Stepwise mutation of an antibody Fv against a VOC family protein

The surface covered by the starting antibody comprised one face of a helix, a neighbouring strand and loop region, and parts of the C-terminal tail of the target, a VOC family protein from Alphaproteobacteria. Nothing was measured experimentally; all structures and effects on binding were computed predictions.

Target: MGEGTHVAFRVENRAMVHAFHAAGLRAGGKDNGAPGLRPRYGASYYAAFILDPDGINVEAVCYAMEEPSASVDGDAP

Starting Fv: VH: QVQLVQSGAEVKKPGASVKVSCKAFGYTFTDHYMHWVRQAPGQGLEWVGWIFTGSGYPKYAQKFQGRVTMTRDTSISTAYMELSRLRSDDTAVYYCARYDVDEYGTYLGVWGQGTMVTVSS VL: DIQMTQSPSSVSASVGDRVTIACRASQDIYGDLNWYQQRPGKAPQLLIYAASHLHSGVPSRFSGSGSGTDFTLTINSLQPEDFATYYCQQTYGSSDTFGGGTKLEIK

A model of the two together, with the target as the first chain:
Amino acid sequence: MGEGTHVAFRVENRAMVHAFHAAGLRAGGKDNGAPGLRPRYGASYYAAFILDPDGINVEAVCYAMEEPSASVDGDAP
Amino acid sequence: QVQLVQSGAEVKKPGASVKVSCKAFGYTFTDHYMHWVRQAPGQGLEWVGWIFTGSGYPKYAQKFQGRVTMTRDTSISTAYMELSRLRSDDTAVYYCARYDVDEYGTYLGVWGQGTMVTVSS
Amino acid sequence: DIQMTQSPSSVSASVGDRVTIACRASQDIYGDLNWYQQRPGKAPQLLIYAASHLHSGVPSRFSGSGSGTDFTLTINSLQPEDFATYYCQQTYGSSDTFGGGTKLEIK
């Protein structure tokens, strides 16, 4: 029904990507990609994926290079 | 004060199952993922999996798929890890650890004291 | 899976020394690396996350550096309480993996 359908939302930071994933699980969705970098799509591409109960692949993504100074490179591009 | 308190040591025979509990204090239990990590005697740390306690949705390391079950009881803020068909190389200390997230990264910020599980014939 | 290799497996040092411990990932993990300290008989405790960010309450003599595949934990002016095993952890992949550990022995 919703199989193969993908919806993506840009969010402001990594914390929001994590909040999206937790909210998706709380709402009855399934993990389809835990929060993390996806450098294949871009150096700073940070995303999570939830398969909703209707089978839609829902994604939250941020480009989290606005993090603190270069000496704190937890999510390096 | 945030704290994780685990059940006591267990001694099991090969082929049995063990269920370890992890009771959470001092935070909203259902807002966090709980990770399970084990450590065989004299060895390093090995990730077993996580459970999102808000829904009960689990994710297991491939090595444990089919033998591990993670659950929780939100009424008593307690997470559980059950490992079945035990063998001697499952002898380890089993830790629960709370997954934390901030603007810099993710980490296991709060650890239980560990539960020794000994599997011997 | 991402393999994490720590070196050395053990190190002996004196109080006041500067010690470095290395962690290497089998693939680029960018900055998604944490360091934990485990004292004998105790649970691990977080020291550093996101390669270089000190966790709250961790003494400033601890520092982390690196990105990509090569990471270093440094302890400046080693103290007696730093006798412990240190583990790195990658958080880049969908399954977290730990290094094999480095045991720090105080002479």

Antibody residues carry the prefix H: (heavy chain) or L: (light chain), and unprefixed residues belong to the target. Numbering runs sequentially along each chain rather than by an antibody scheme. Each step was made on, and compared with, the best design so far, called the parent sequence.

Step 1. H:p.Asp31Glu was paired with L:p.Ala50His. H:Asp31, in CDR-H1, had formed a salt bridge with Arg26, while L:Ala50, in CDR-L2, had only grazed Gly74. Carrying both mutations, the antibody was predicted to be a weaker binder than the parent sequence, which was kept. No reliable pose emerged. A longer acid may have suited the salt bridge less well, or histidine may have crowded the tail.

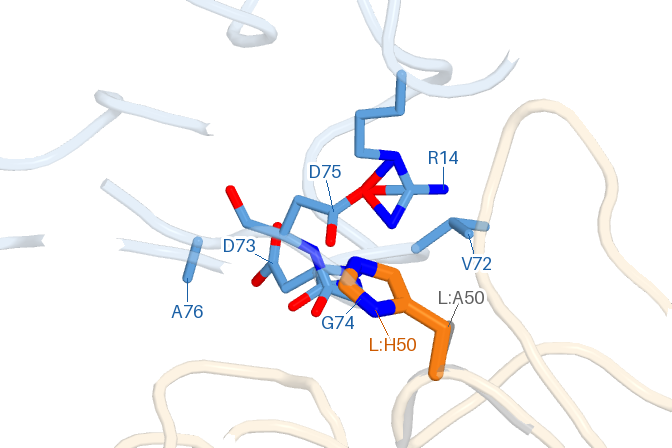
L:p.Ala50His on the parent's pose near Arg14 and Gly74, with the old side chain gray, the new one orange and target residues blue. Each close-up shows one of several predicted models, with close polar atoms joined by dashes; the text counts only contacts that most of the models share.

Step 2. L:p.Ser52Asp altered a CDR-L2 residue with no persistent target contact. With it engineered in, the target was predicted to find the antibody a tighter partner, and the variant became the parent sequence. The aspartate made no lasting contact either, and H:Thr106 no longer rested against His18. The contacts did not explain the gain.

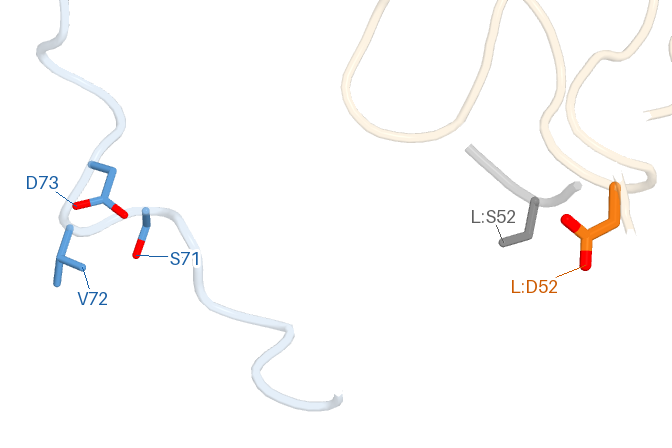
L:p.Ser52Asp, shown with Ser71, Val72 and Asp73.

Step 3. H:p.Tyr33Arg replaced a CDR-H1 ring that lay against His21, Ala22 and Leu25, hydrogen bonding to His21 and the Ala22 backbone. When it was introduced, predicted binding declined sharply, and the mutation was dropped. The variant could not be placed with confidence. A flexible, charged arginine probably could not reproduce tyrosine's combination of flat packing surface and well-placed hydroxyl.

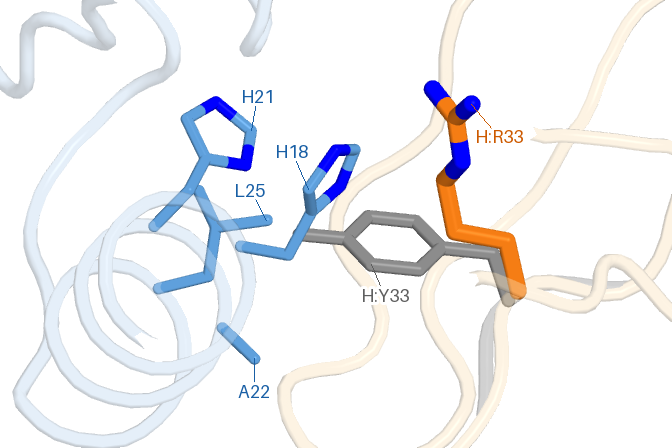
H:p.Tyr33Arg on the parent's pose, with His21, Ala22 and Leu25.

Step 4. H:p.Phe52Ser and H:p.Tyr57Asn changed CDR-H2. H:Phe52 had covered Ala22, Leu25 and Arg26; H:Tyr57 had covered Leu25, Lys30 and Asp31 and hydrogen bonded to the Asp31 backbone. When the pair was examined, modelled binding was greatly diminished, and the parent sequence stood. No dependable pose was found. Two small polar residues presumably left the hydrophobic Leu25 poorly covered.

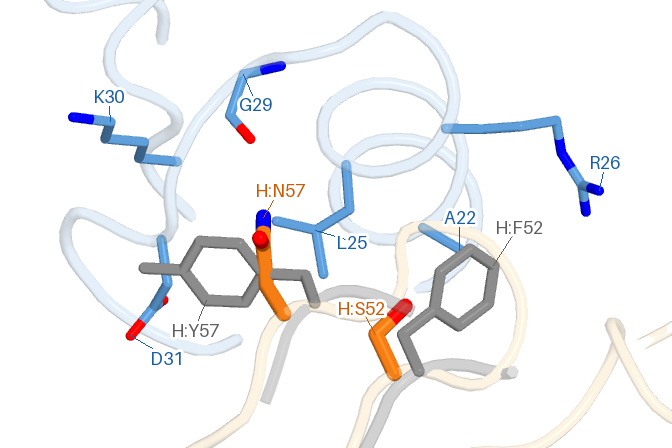
H:p.Phe52Ser and H:p.Tyr57Asn on the parent's pose, with Leu25, Arg26 and Asp31.

Step 5. L:p.Tyr92Trp enlarged a CDR-L3 ring that rested on Pro39. Incorporating it was predicted to reduce affinity substantially, so it was not retained. The tryptophan touched both Leu37 and Pro39, and H:Thr106 regained His18. These added contacts left the loss unexplained.

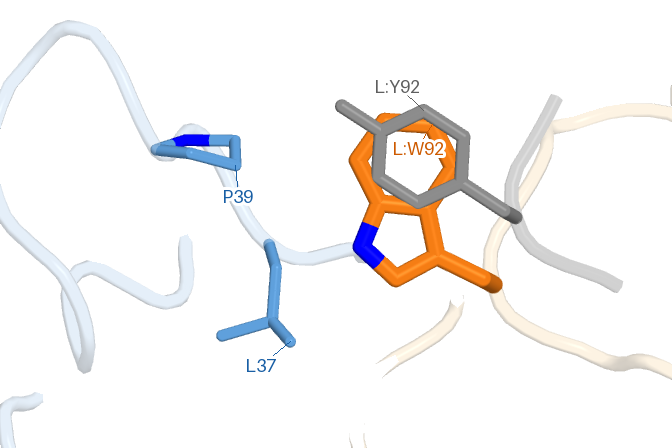
L:p.Tyr92Trp beside Leu37 and Pro39.

Step 6. H:p.Tyr33Glu was combined with H:p.Trp50Tyr. H:Tyr33 had packed and hydrogen bonded along the helix, and H:Trp50, in CDR-H2, had lain against His21 and Leu25. Carrying both, the antibody was expected to be a far weaker binder than the parent sequence, and neither was kept. Its placement was uncertain. Less aromatic surface over the helix was a plausible cause, though the two effects could not be separated.

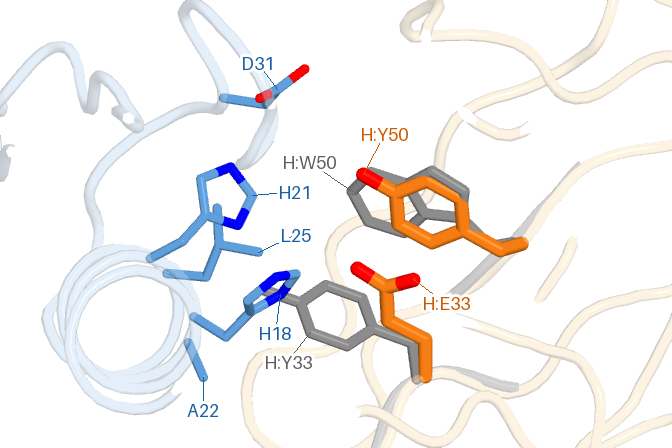
H:p.Tyr33Glu and H:p.Trp50Tyr on the parent's pose, with His21, Ala22 and Leu25.

Step 7. H:p.Glu103Asp, in CDR-H3, and L:p.Ser94Glu, in CDR-L3, changed two residues lacking stable target contacts. With these engineered in, the target was predicted to find the antibody a tighter partner, and both were carried forward. The pose shifted: H:Asp103 brushed Asn13, Arg14, Ala15 and Ser71, while L:Glu94 hydrogen bonded to the Ala34 backbone but sat near the like-charged Asp31. The new contacts may have outweighed that repulsion, although neither mutation could be credited alone.

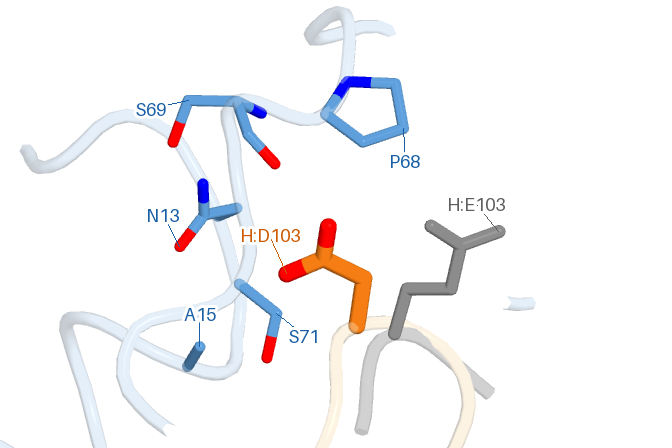
H:p.Glu103Asp, shown with Asn13, Ala15 and Ser71.

Step 8. H:p.Phe52Val accompanied L:p.Asp32Glu. H:Phe52 had spanned Ala22, Leu25 and Arg26, whereas L:Asp32, in CDR-L1, had scarcely reached Arg14 and Leu37. When the pair was introduced, computed binding declined steeply, and the parent sequence was retained. L:Glu32 formed a salt bridge with Arg14 and packed against Leu37. H:Val52 kept Ala22 and Leu25 but lost Arg26, which H:Ser55 now contacted. The salt bridge from H:Asp31 to Arg26 disappeared, and H:Tyr33 and H:Trp50 lost Leu25, suggesting that the smaller valine had loosened the hold on the helix.

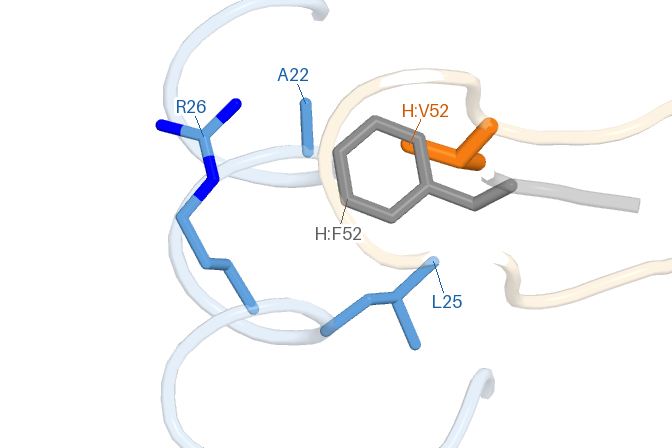
H:p.Phe52Val beside Ala22, Leu25 and Arg26.

Step 9. H:p.Tyr33Ser and H:p.Trp50Arg replaced two rings that shared His21 and Leu25, with H:Trp50 also touching Asp31. On examination, predicted binding was severely diminished, and the pair was discarded. The antibody adopted a different pose, with H:Ser33 against Pro39 and H:Arg50 near the positive charge of Arg14. The two rings had probably helped to fix its position on the helix.

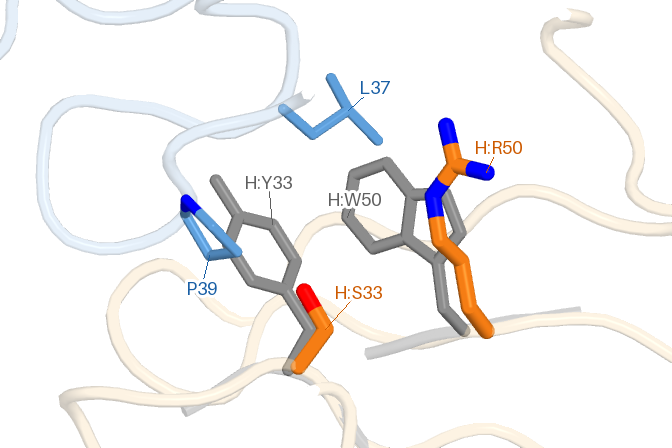
H:p.Tyr33Ser and H:p.Trp50Arg near Leu37 and Pro39, with the parent laid onto the variant's pose.

Step 10. H:p.Ser55Ala, in CDR-H2, was joined by H:p.Asp102Arg, in CDR-H3. The serine had lightly touched Leu25 and Arg26, and the aspartate had grazed Asp75. Incorporating both was expected to reduce affinity greatly, and neither was adopted. In a shifted pose, H:Ala55 packed against Leu25 and H:Arg102 against Pro77, without a salt bridge to Asp75. Either the missing hydroxyl or the bulky arginine could have been responsible.

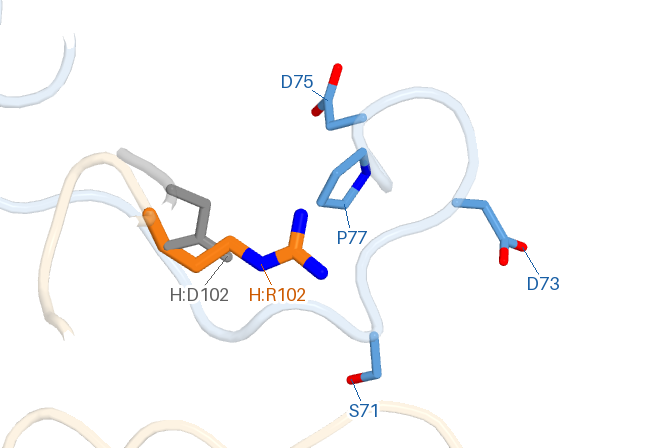
H:p.Asp102Arg, shown with Asp73, Asp75 and Pro77.

Step 11. H:p.Val101Lys changed a CDR-H3 residue that sat against His18. Carrying it, the antibody was predicted to be a much weaker binder than the parent sequence, which remained in place. No trustworthy pose was obtained. The site beside His18 probably suited a compact nonpolar group better than a long, charged one that is costly to remove from water.

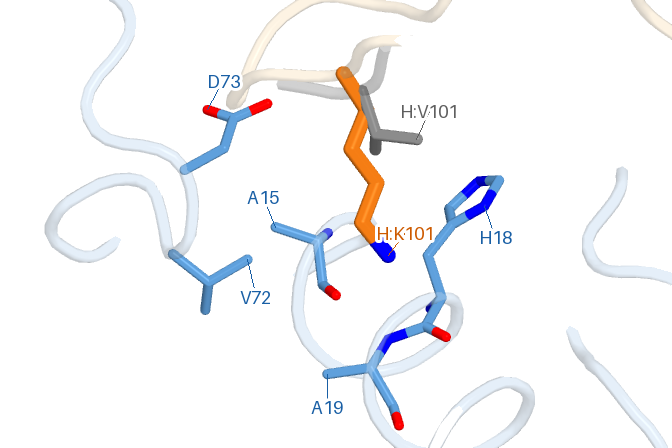
H:p.Val101Lys on the parent's pose, with Ala15, His18 and Ala19.

Step 12. H:p.Asp102Lys was paired with L:p.Asp32Glu. H:Asp102 had made marginal contact with Asp75, and L:Asp32 with Arg14 and Leu37. With both engineered in, the target was expected to find the antibody a tighter partner, and this became the parent sequence. H:Lys102 packed against Asp75 and formed a salt bridge with it, L:Glu32 again paired with Arg14 and touched Leu37, and H:Tyr104 gained Glu66. Reversing one charge and extending the reach of another probably improved charge matching, though their separate shares were unknown. The result also pointed to H:Val52 as the likelier liability in step 8.

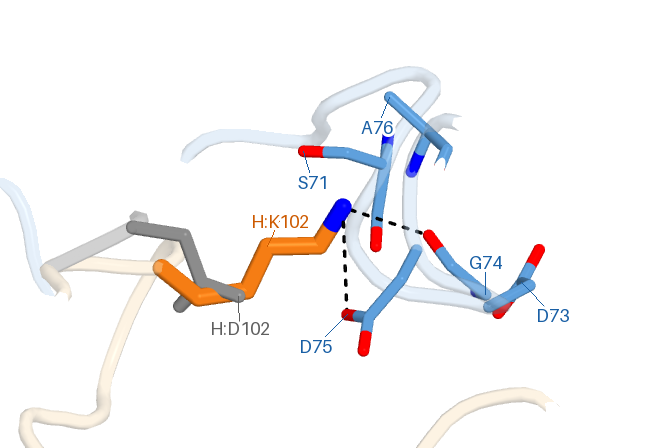
H:p.Asp102Lys, shown with Asp73, Gly74 and Asp75.

Step 13. H:p.Ser55Asp placed an acid where serine had skimmed Leu25 and Arg26. When it was introduced, modelled binding declined markedly, and it was not kept. The pose was unresolved. Although Arg26 offered an opposite charge, a carboxylate may have been poorly accommodated beside Leu25 and the backbone carbonyls at the end of the helix.

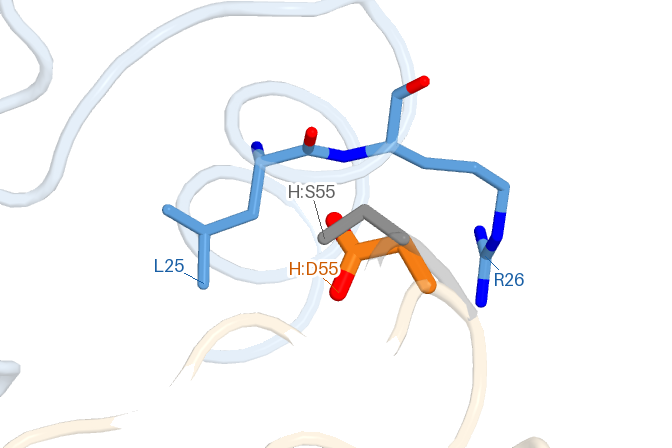
H:p.Ser55Asp beside Leu25 and Arg26.

Step 14. H:p.Trp50Ile came with H:p.Tyr104Glu. H:Trp50 had contacted His21, Leu25 and Asp31; H:Tyr104, in CDR-H3, had lain against Arg14, Met65 and Glu66 and hydrogen bonded to the Met65 backbone. When this combination was examined, predicted binding was greatly diminished, leaving the parent sequence unchanged. No convincing pose resulted. Losing either ring could have cost packing, and the new glutamate may have repelled Glu66.

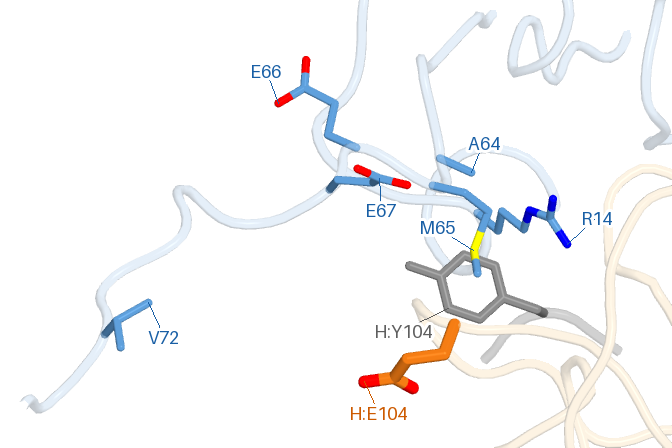
H:p.Tyr104Glu, shown with Arg14, Met65 and Glu66.

Step 15. H:p.Asp103Phe replaced a residue that by then touched and hydrogen bonded to Ser71. Incorporating it was predicted to reduce affinity, so the aspartate stayed. The phenylalanine lay against Pro68 instead, while H:Lys102 gained Gly74 and H:Tyr104 gained Glu67. The extra packing apparently did not compensate for the lost polar contact.

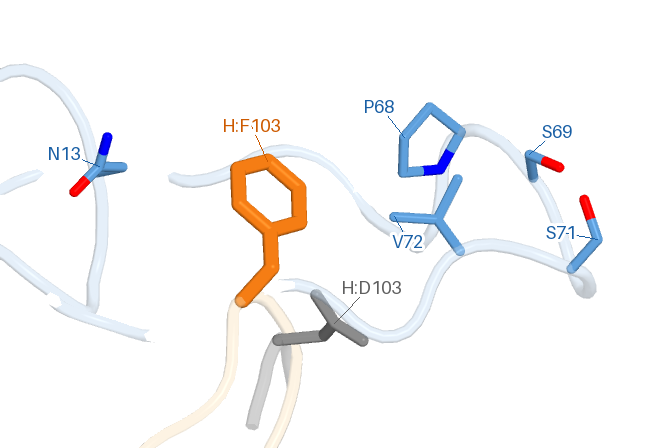
H:p.Asp103Phe, shown with Pro68, Ser69 and Ser71.

Step 16. H:p.Ser55Tyr and L:p.Tyr30Trp enlarged two side chains. H:Ser55 had bordered Leu25 and Arg26, and L:Tyr30, in CDR-L1, had rested on Leu37 and Pro39. Carrying both, the antibody was computed to be a far weaker binder than the parent sequence, and they were dropped. It could not be positioned reliably, so crowding at either site remained a conjecture.

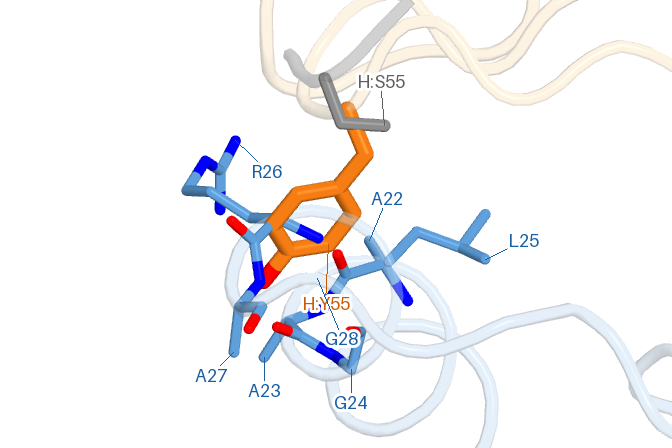
H:p.Ser55Tyr on the parent's pose, with Leu25, Arg26 and Ala27.

Step 17. H:p.Phe52Ile exchanged the ring over Ala22, Leu25 and Arg26 for a branched aliphatic group. When it was introduced, predicted binding declined sharply, and phenylalanine was retained. No well-defined pose was found. As with valine earlier, hydrophobicity alone seemed insufficient; the site probably needed the reach and flat face of the ring.

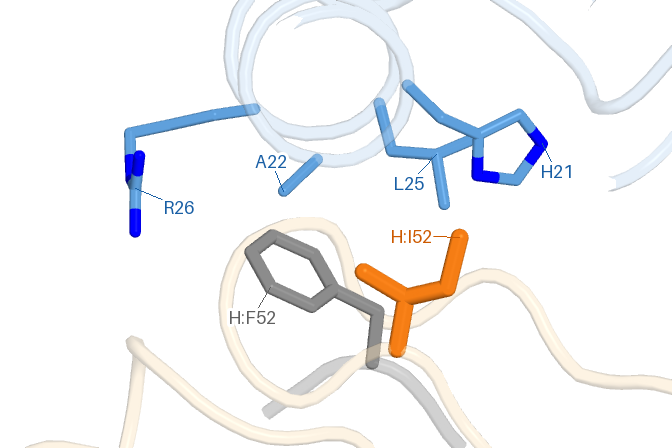
H:p.Phe52Ile on the parent's pose, with Ala22, Leu25 and Arg26.

Step 18. H:p.Ser55Tyr was combined with H:p.Tyr57Gln. H:Ser55 had just reached Leu25 and Arg26, and H:Tyr57 had spanned Leu25, Lys30 and Asp31, hydrogen bonding to the Asp31 backbone. On examination, modelled binding was strongly diminished, and the pair was set aside. The pose was again uncertain. Added bulk at the helix end, loss of the ring linking helix and strand, or both may have been the cause.

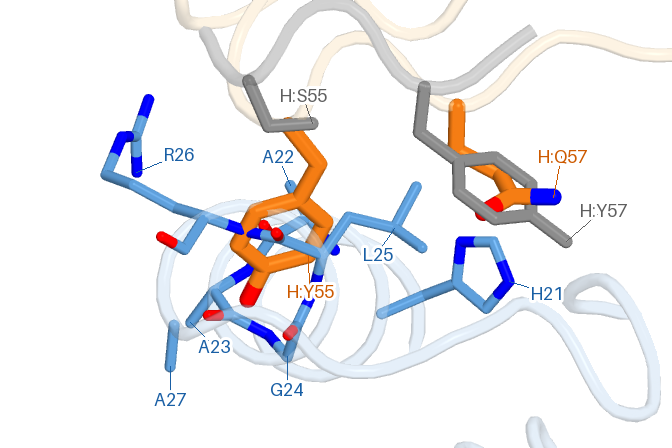
H:p.Ser55Tyr and H:p.Tyr57Gln on the parent's pose, with Ala22, Leu25 and Arg26.

The best design overall came from step 12 and was predicted to bind far better than the starting Fv. It carried H:p.Asp102Lys, H:p.Glu103Asp, L:p.Asp32Glu, L:p.Ser52Asp and L:p.Ser94Glu. In its confidently modelled interface, L:Glu94 formed a salt bridge with Arg38 while remaining near Asp31.

Final Fv: VH: QVQLVQSGAEVKKPGASVKVSCKAFGYTFTDHYMHWVRQAPGQGLEWVGWIFTGSGYPKYAQKFQGRVTMTRDTSISTAYMELSRLRSDDTAVYYCARYDVKDYGTYLGVWGQGTMVTVSS VL: DIQMTQSPSSVSASVGDRVTIACRASQDIYGELNWYQQRPGKAPQLLIYAADHLHSGVPSRFSGSGSGTDFTLTINSLQPEDFATYYCQQTYGESDTFGGGTKLEIK

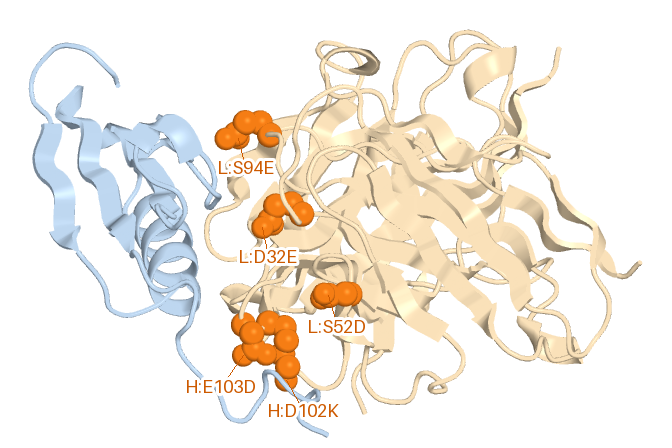
The final complex, with the target pale blue, the antibody pale orange and side chains differing from the start as orange spheres.

The predictions favored an intact aromatic cluster around His21, Ala22 and Leu25, formed by H:Tyr33, H:Trp50, H:Phe52 and H:Tyr57. Single mutations supported this for H:Tyr33 and H:Phe52; the other two were changed only alongside another mutation. Salt bridges from H:Asp31 to Arg26 and from H:Lys59 to Asp31 flanked the cluster. The models also preferred the small, neutral H:Ser55 at the helix end, the compact H:Val101 on His18, and tyrosine over tryptophan at L:92 beside Leu37 and Pro39. Evidence for keeping L:Tyr30 and H:Tyr104 came only from pairs.

Around this core, the predictions favored charged side chains at previously little-used positions: H:Lys102 facing Asp75, L:Glu32 facing Arg14, L:Glu94 facing Arg38 and H:Asp103 bonding to Ser71. They disfavored shrinking or charging the core rings, placing lysine against His18, and adding bulk merely to gain contacts.